The target is RutR from Aliiroseovarius, a transcriptional regulator of the helix-turn-helix type.

Target sequence: MATKGIQSRNRQEITARILTAAERVFAEFGYAGASISRIAAQAGIPKSNVVYYFETKELLYRRVVGEIFDIWRAAADSITVDNDPIRALGDYIDTKLDLARTRPYGSKVWANEIIQRAPIVQDYLEDELRSWTEDRIIVIEAWIEHGQIRPISARHLLYAIWATTQHYADFTHQITTLNEGVELTNRQWDDTKTAVKDLLLRGVEKHGGA

The binder is a 69-residue minibinder with an N-terminal loop and two helices.

Starting sequence: GRLDIKFDSPEEAIAWFEKFAKKVEQNDLDESKENGKSPEETKAGLDQMKKEEKQFRKDLMAEVEEQLQ

The two are predicted to dock like this:
């Protein structure tokens, strides 16, 4: 048990390095352009070890996608019936933009996969994303039913949030180019959060408190 | 330990490793073909892979010995 615990920690460190490298390589080269050799080189880990932990490029890719979903799922933790809708949705938008800034490669992996009609992770769309989406729609519809926000399409609200926030990860080069070739500053990211929340949530808020 | 598979003997571990090493080498050959590498580049890659496999085998057998004590 003690030996297993120590080796489990070492396994976790090595696999985390591989997953980080894989996320970047898959984002930069796509699934087809990636290779276990390229991922091993990026991670600074022998190819034999990558094959030992993950076996195939496809299994490694699916693991990368699974990690991305876990992070996105956690970003929506604020969307529950018990939370104030405007704060909950605002926190969700803020977190998604923080992820776009700090982990753009994960979003790019997903975007590249979906644009190609999900050749590898169609099951994530049909099971994981569908179930998650339906659960969030139920929460938003409960807010509407309780009179906490005005009636709107919950599905289109979610799609608008995804499209707007993920743009800052998926199209980083366009954003940088249009910003005189410079990455957004901290202030510009704060302005982005304010602008996106203002644009998306203004139509959700009830007119007047009475 | 770190191994997900339990071995009843060092001989089993060696047999498993030899199948594993062939899988790694086949992956390297497949990637070399996909990338259009010359025969010389392919051989150099396999030679480097064999060095890595030697170290992996050494580490594996040390852990297997620990497991079987």
């Amino acid at each position: 048990m003690a030996t297993k615990g120590i080796q489990s920690r070492n396994r976790q460190e090595i696999t985390a390095r591989i997953l980080t490298a894989a996320e970047r390589v898959f984002a930069e080269f796509g699934y087809a352009g990636a290779s276990i050799s390229r991922i091993a080189a990026q991670a600074g880990i022998p190819k034999s070890n990558v094959v030992y932990y993950f076996e195939t490029k496809e299994l490694l890719y699916r693991r990368v996608v699974g990690e991305i979903f876990d992070i996105w799922r956690a970003a929506a933790d604020s969307i529950t019936v018990d939370n104030d809708p405007i704060r909950a949705l605002g926190d969700y938008i803020d977190t998604k933009l923080d992820l776009a800034r700090t982990r753009p490669y994960g979003s790019k992996v997903w975007a590249n996969e979906i644009i190609q009609r999900a050749p590898i992770v169609q099951d994530y769309l049909e099971d994981e994303l569908r179930s998650w989406t339906e659960d969030r729609i139920i929460v938003i519809e409960a807010w509407i039913e309780h009179g906490q926000i005005r009636p709107i399409s919950a599905r289109h609200l979610l799609y608008a949030i995804w499209a707007t926030t993920q743009h800052y990860a998926d199209f980083t080069h366009q954003i940088t180019t249009l910003n005189e070739g410079v990455e957004l500053t901290n202030r510009q990211w704060d302005d982005t959060k304010t602008a996106v929340k203002d644009l998306l949530l203004r139509g959700v808020e009830k007119h007047g408190g009475a | 330990g770190r191994l997900d598979i339990k071995f009843d003997s060092p001989e089993e571990a060696i047999a498993w490793f030899e199948k594993f090493a062939k899988k790694v080498e086949q992956n390297d050959l497949d990637e070399s073909k996909e990338n259009g590498k010359s025969p010389e580049e392919t051989k150099a890659g396999l030679d480097q892979m064999k060095k890595e496999e030697k170290q992996f085998r050494k580490d594996l057998m040390a852990e297997v010995e620990e497991q079987l004590q």

The site on RutR is mostly helical and includes R11, the stretch from S35 to S37, and the region from P46 to Y53. All structures and outcomes here are computed, with the predicted interface judged in place of any measurement. Each variant is compared with the reference, the best design so far, which at first is the starting sequence.

What happens with N to Q at position 27, E to L at position 52 and E to Q at position 63?

Prediction: The substitutions are predicted to be tolerated, and the reference stays. The binder shifts, and Q27 rests against target I36 and V51 instead of hydrogen bonding to target K47. Binder L52 still touches target P46 but loses the bond to the K47 backbone, while position 63 makes no lasting contact. New contacts elsewhere may offset the losses.

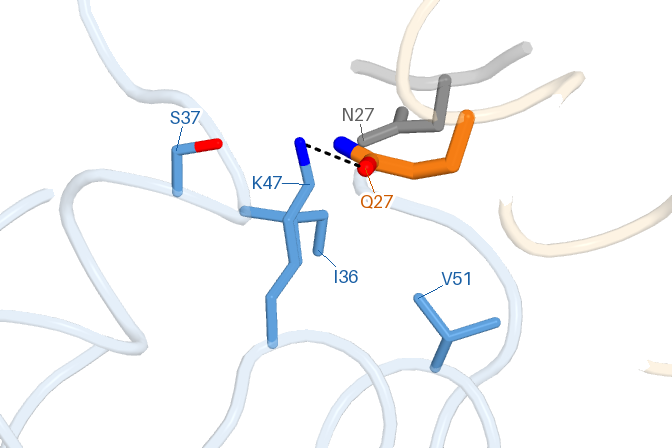
N to Q at position 27, with the old side chain gray, the new one orange, and target I36, S37, K47 and V51 blue. These views use one predicted model apiece and draw its polar contacts as dashes; the text goes by what most predictions agree on, which may be fewer bonds.

How does E to L at position 31 fare?

Prediction: It is expected to reduce affinity. In the first helix, binder E31 forms a salt bridge with target K47 and hydrogen bonds to target S37 and the backbone of I36 and S37. The variant cannot be placed reliably, but a leucine side chain can make none of these bonds.

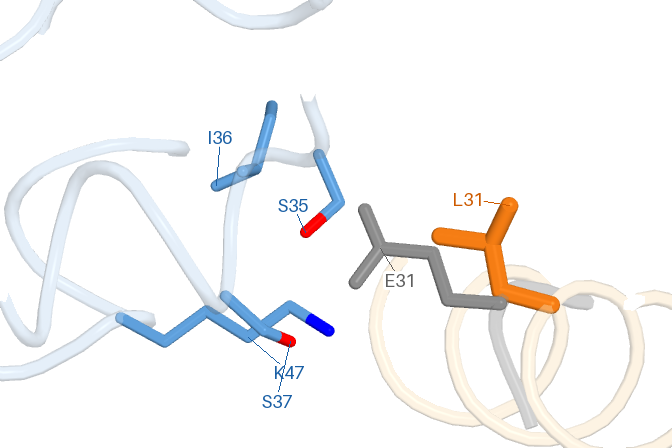
E to L at position 31, laid onto the reference pose beside target S35, I36, S37 and K47.

What about R to L at position 2 with N to Y at position 27?

Prediction: This variant is less likely to bind, by the model. Binder R2 only grazes the target from the loop, whereas N27 hydrogen bonds to target K47. The new pose is uncertain, and the pair alone cannot show which substitution is responsible.

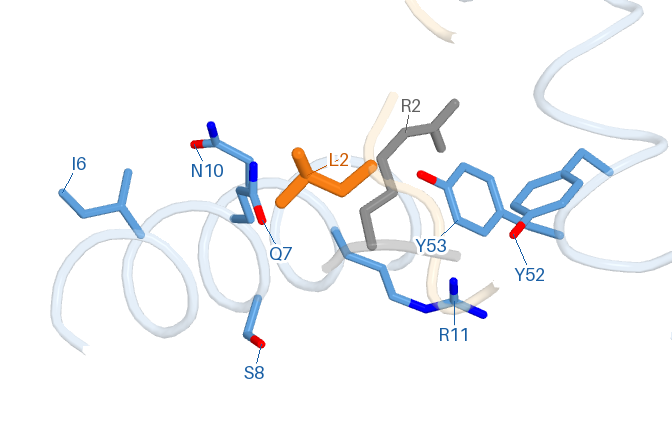
R to L at position 2, near target Q7, R11, Y52 and Y53.

And N to Y at position 27 by itself?

Prediction: It is expected to be a weaker binder, so this substitution could account for the previous result. No dependable pose emerges. Since glutamine gives up the bond to target K47 in a tolerated variant, the ring's bulk may be the problem.

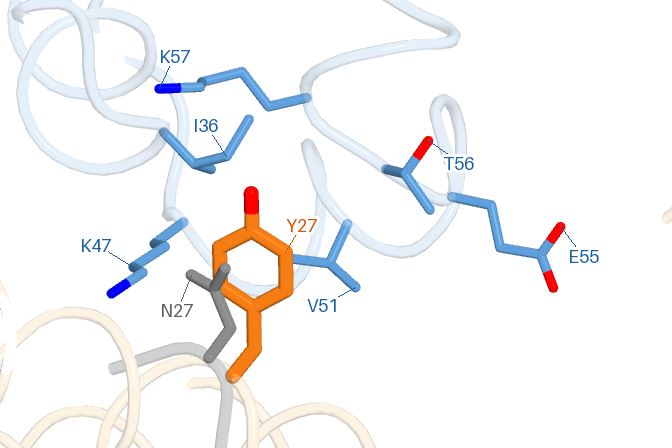
N to Y at position 27, near target I36, K47 and V51.

What follows from E to R at position 52?

Prediction: The substitution is predicted to be damaging. From the second helix, binder E52 touches target P46 and bonds to the K47 backbone. Arginine's contacts are unresolved, but given the earlier tolerance of leucine, a long, positive side chain near target K47 is a plausible cause.

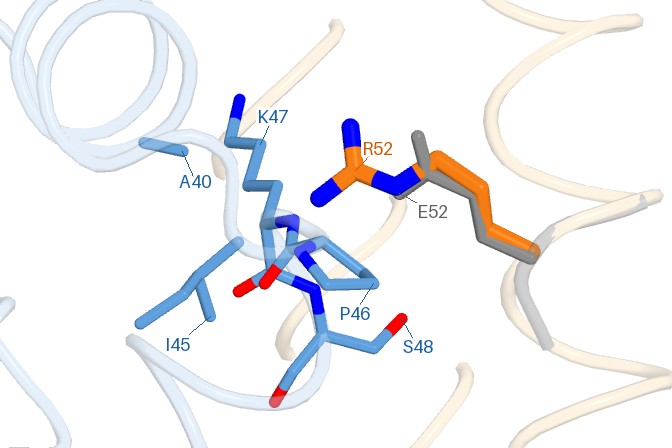
E to R at position 52, laid onto the reference pose beside target P46, K47 and S48.

How do L to E at position 3 and E to R at position 31 act together?

Prediction: They are expected to reduce affinity. The variant has no reliable pose. It puts a charge where binder L3 lies against target Y52, and reverses the charge that pairs with target K47. Either could contribute.

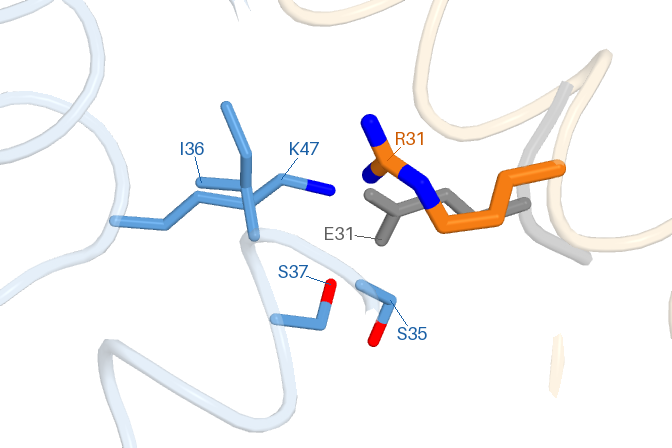
E to R at position 31, laid onto the reference pose beside target S35, I36, S37 and K47.

What does D to W at position 4 do?

Prediction: The modelled interaction stays about the same, and D4 is retained. This loop position trades a salt bridge with target R11 for packing against R11, Y52 and Y53, plus a backbone hydrogen bond to Y52. Binder L3 meanwhile loses its contact with target Y52, so gains and losses appear to cancel.

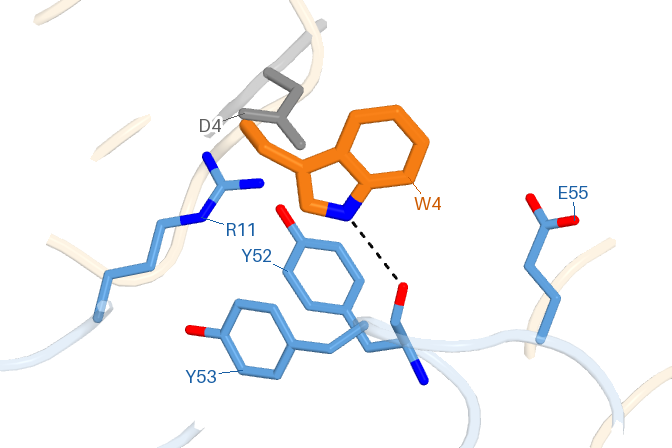
D to W at position 4, near target R11, Y52 and Y53.

What about D to E at position 28 with N to F at position 35?

Prediction: This is expected to be a much stronger binder, and it becomes the reference. Binder E28 preserves the salt bridge to target K47. Where N35 has no lasting contact, binder F35 lies against target G33 and S35, and binder E34 also gains a salt bridge with target K57. Glycine leaves room for a ring to approach the backbone, which may help, although neither substitution is tested alone.

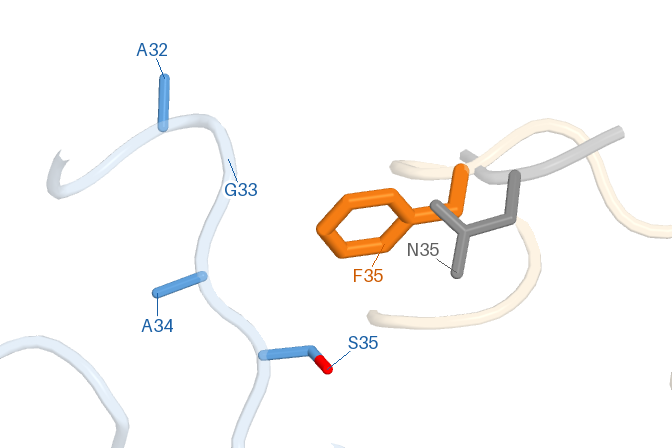
N to F at position 35, near target A32, G33, A34 and S35.

How do E to N at position 31 and F to Y at position 56 fare?

Prediction: The variant is far less likely to bind, by the model, and its pose is uncertain. Asparagine is shorter than binder E31 and lacks the charge to pair with target K47. Tyrosine adds a hydroxyl where binder F56 meets target N49 and Y52. Their effects cannot be separated.

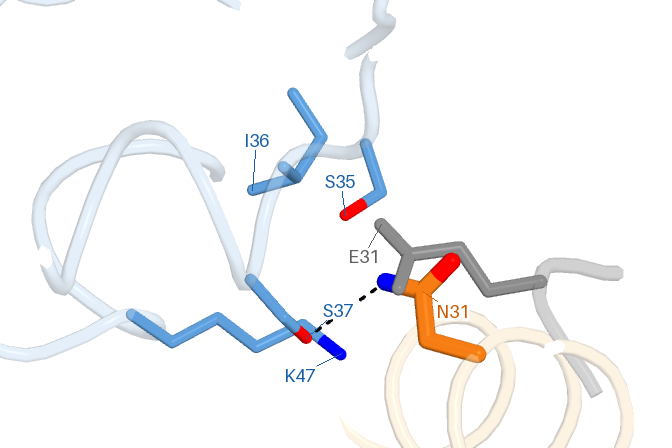
E to N at position 31, near target S35, I36, S37 and K47.

What happens with V to Y at position 24?

Prediction: The modelled interaction gets weaker. Tyrosine keeps valine's contacts with target S48 and V51 and adds K47. However, binder K23 and N27 stop touching target V51, and binder M49 leaves target K47, suggesting that the ring crowds its neighbours.

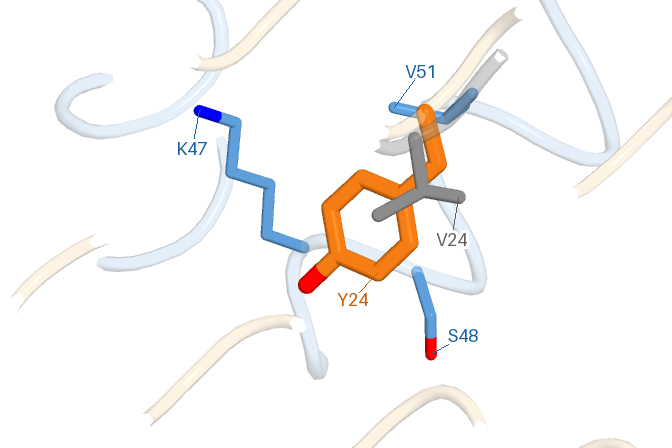
V to Y at position 24, near target K47, S48 and V51.

And L to F at position 3?

Prediction: It is expected to enhance affinity and is carried forward. In the reference, binder L3 only brushes target Y52, whereas F3 packs against it. Pairing two aromatic rings seems to outweigh the losses, which include the salt bridge from binder D4 to target R11.

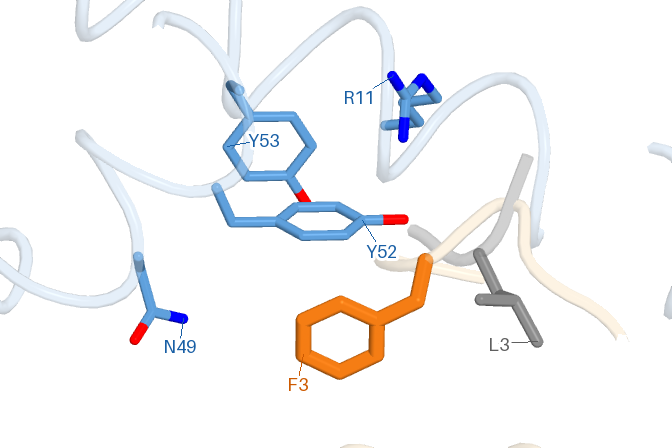
L to F at position 3, near target R11, N49, Y52 and Y53.

What does M to L at position 49 do?

Prediction: It is predicted to be advantageous and joins the reference. Both side chains reach target K47 from the second helix, so that contact does not explain the gain. The effect may be indirect: although some contacts disappear, binder R2 and E28 gain hydrogen bonds to target N49 and S37 respectively, and binder D4 recovers its salt bridge.

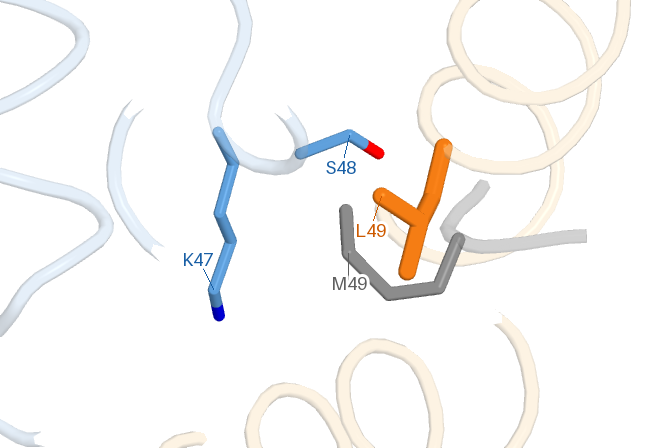
M to L at position 49, near target K47 and S48.

What follows from E to G at position 28 with F to L at position 56?

Prediction: This is expected to be a much weaker binder. Glycine loses the salt bridge to target K47 and the hydrogen bond to target S37, and may loosen the helix. Binder L56 touches target S48 in place of Y52. Either change could be costly.

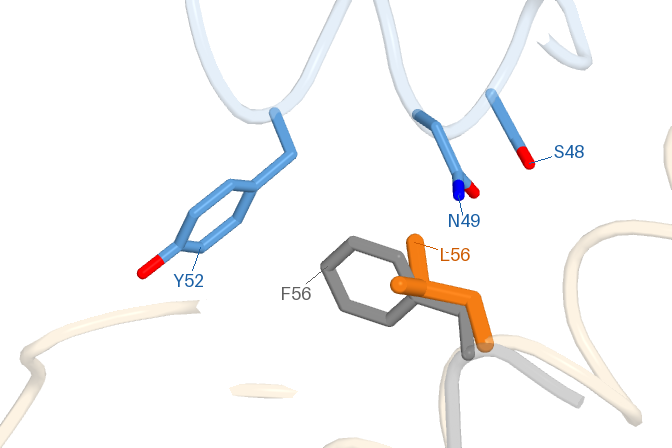
F to L at position 56, near target S48, N49 and Y52.

How does E to Q at position 31 fare?

Prediction: It is expected to reduce affinity sharply. Glutamine still touches target S35 and bonds to S37, but loses the contacts with target I36 and the salt bridge to K47. Because the two side chains are nearly the same size, the negative charge appears crucial.

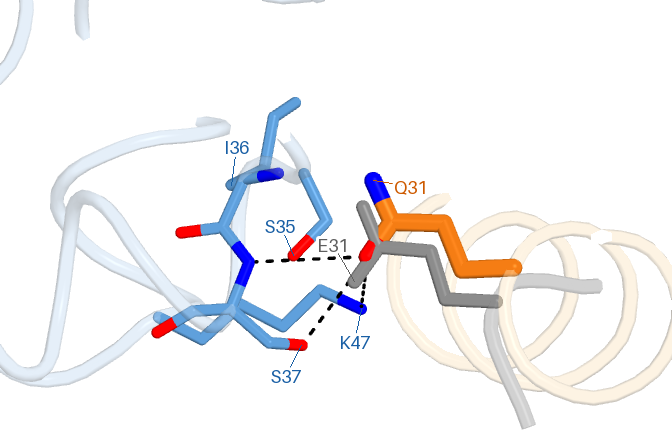
E to Q at position 31, near target S35, I36, S37 and K47.

What about R to L at position 2, L to V at position 49 and E to L at position 53?

Prediction: The modelled interaction gets stronger, and all three enter the reference. Position 2 exchanges hydrogen bonds with target R11 and N49 for one from its backbone to target Y53, while binder G1 and D4 gain bonds to target R11 and Y52 respectively. Binder V49 hardly reaches target K47, and position 53 still only skims target S48. The rearranged loop may help, but no single substitution can be credited.

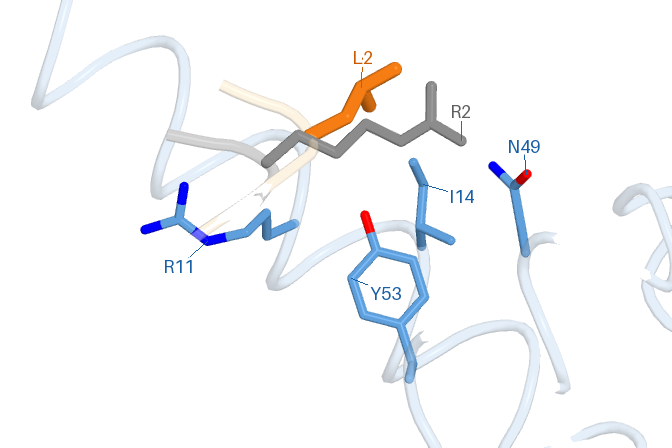
R to L at position 2, near target R11, I14, N49 and Y53.

What happens with E to I at position 34?

Prediction: It is predicted to be very damaging. Binder E34 only grazes target A32 and K57, and isoleucine grazes A32 alone, which hardly explains so large an effect. The pose shifts, however, and binder G1, D4 and N27 lose hydrogen bonds, so E34 may help orient the binder.

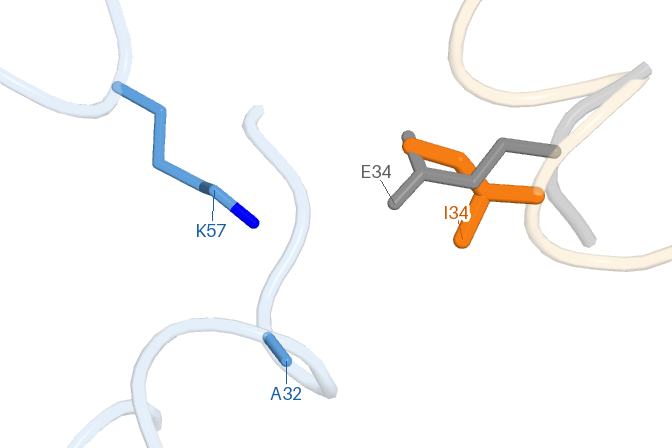
E to I at position 34, near target A32 and K57.

What does A to K at position 44 do?

Prediction: Expected affinity is essentially unchanged, and the reference stays. Neither side chain at this second-helix position makes a lasting contact with the target.

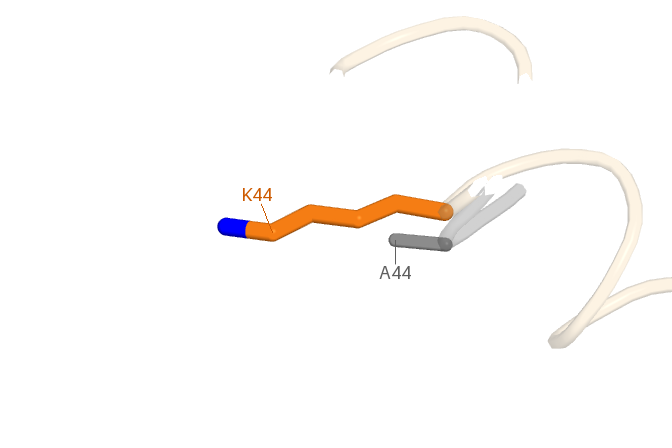
A to K at position 44, with no target residue close enough to draw.

How do I to W at position 5, E to Q at position 31 and L to K at position 53 act together?

Prediction: The variant is far less likely to bind, by the model, and cannot be placed reliably. In the reference, binder I5 rests on target Y52 and binder L53 skims target S48. Removing the charge that pairs binder E31 with target K47 is already very damaging alone and could suffice here, leaving the other two effects unknown.

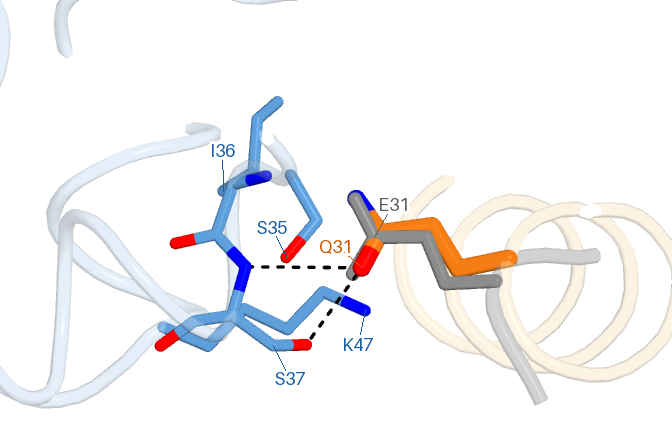
E to Q at position 31, beside target S35, I36, S37 and K47.

The best design overall carries L2, F3, E28, F35, V49 and L53 in place of the starting residues, and is expected to be a much stronger binder than the start.

Final sequence: GLFDIKFDSPEEAIAWFEKFAKKVEQNELDESKEFGKSPEETKAGLDQVKKELKQFRKDLMAEVEEQLQ

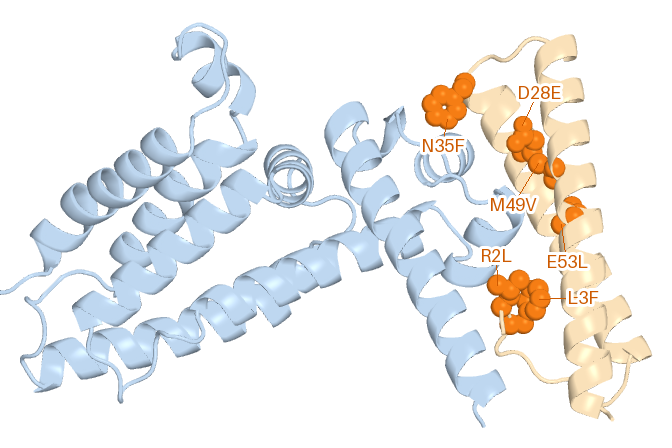
The final complex, with the target pale blue, the binder pale orange, and side chains that differ from the start as orange spheres.

Against RutR, the predictions favor acidic side chains around target K47. Chief among them is binder E31, which also bonds to target I36 and S37, supported by binder E28 and E52. They favor aromatic and nonpolar packing around target V51 and Y52, supplied by binder F3, I5, W16, F20, F56 and a compact V24. A phenylalanine at binder position 35, lying over target G33 and S35, is favored in combination with E28.

They disfavor every tested variant that replaces binder E31, even with glutamine. They also argue against tyrosine at binder positions 24 or 27, arginine at 52, isoleucine at 34, and glycine at 28 combined with leucine at 56.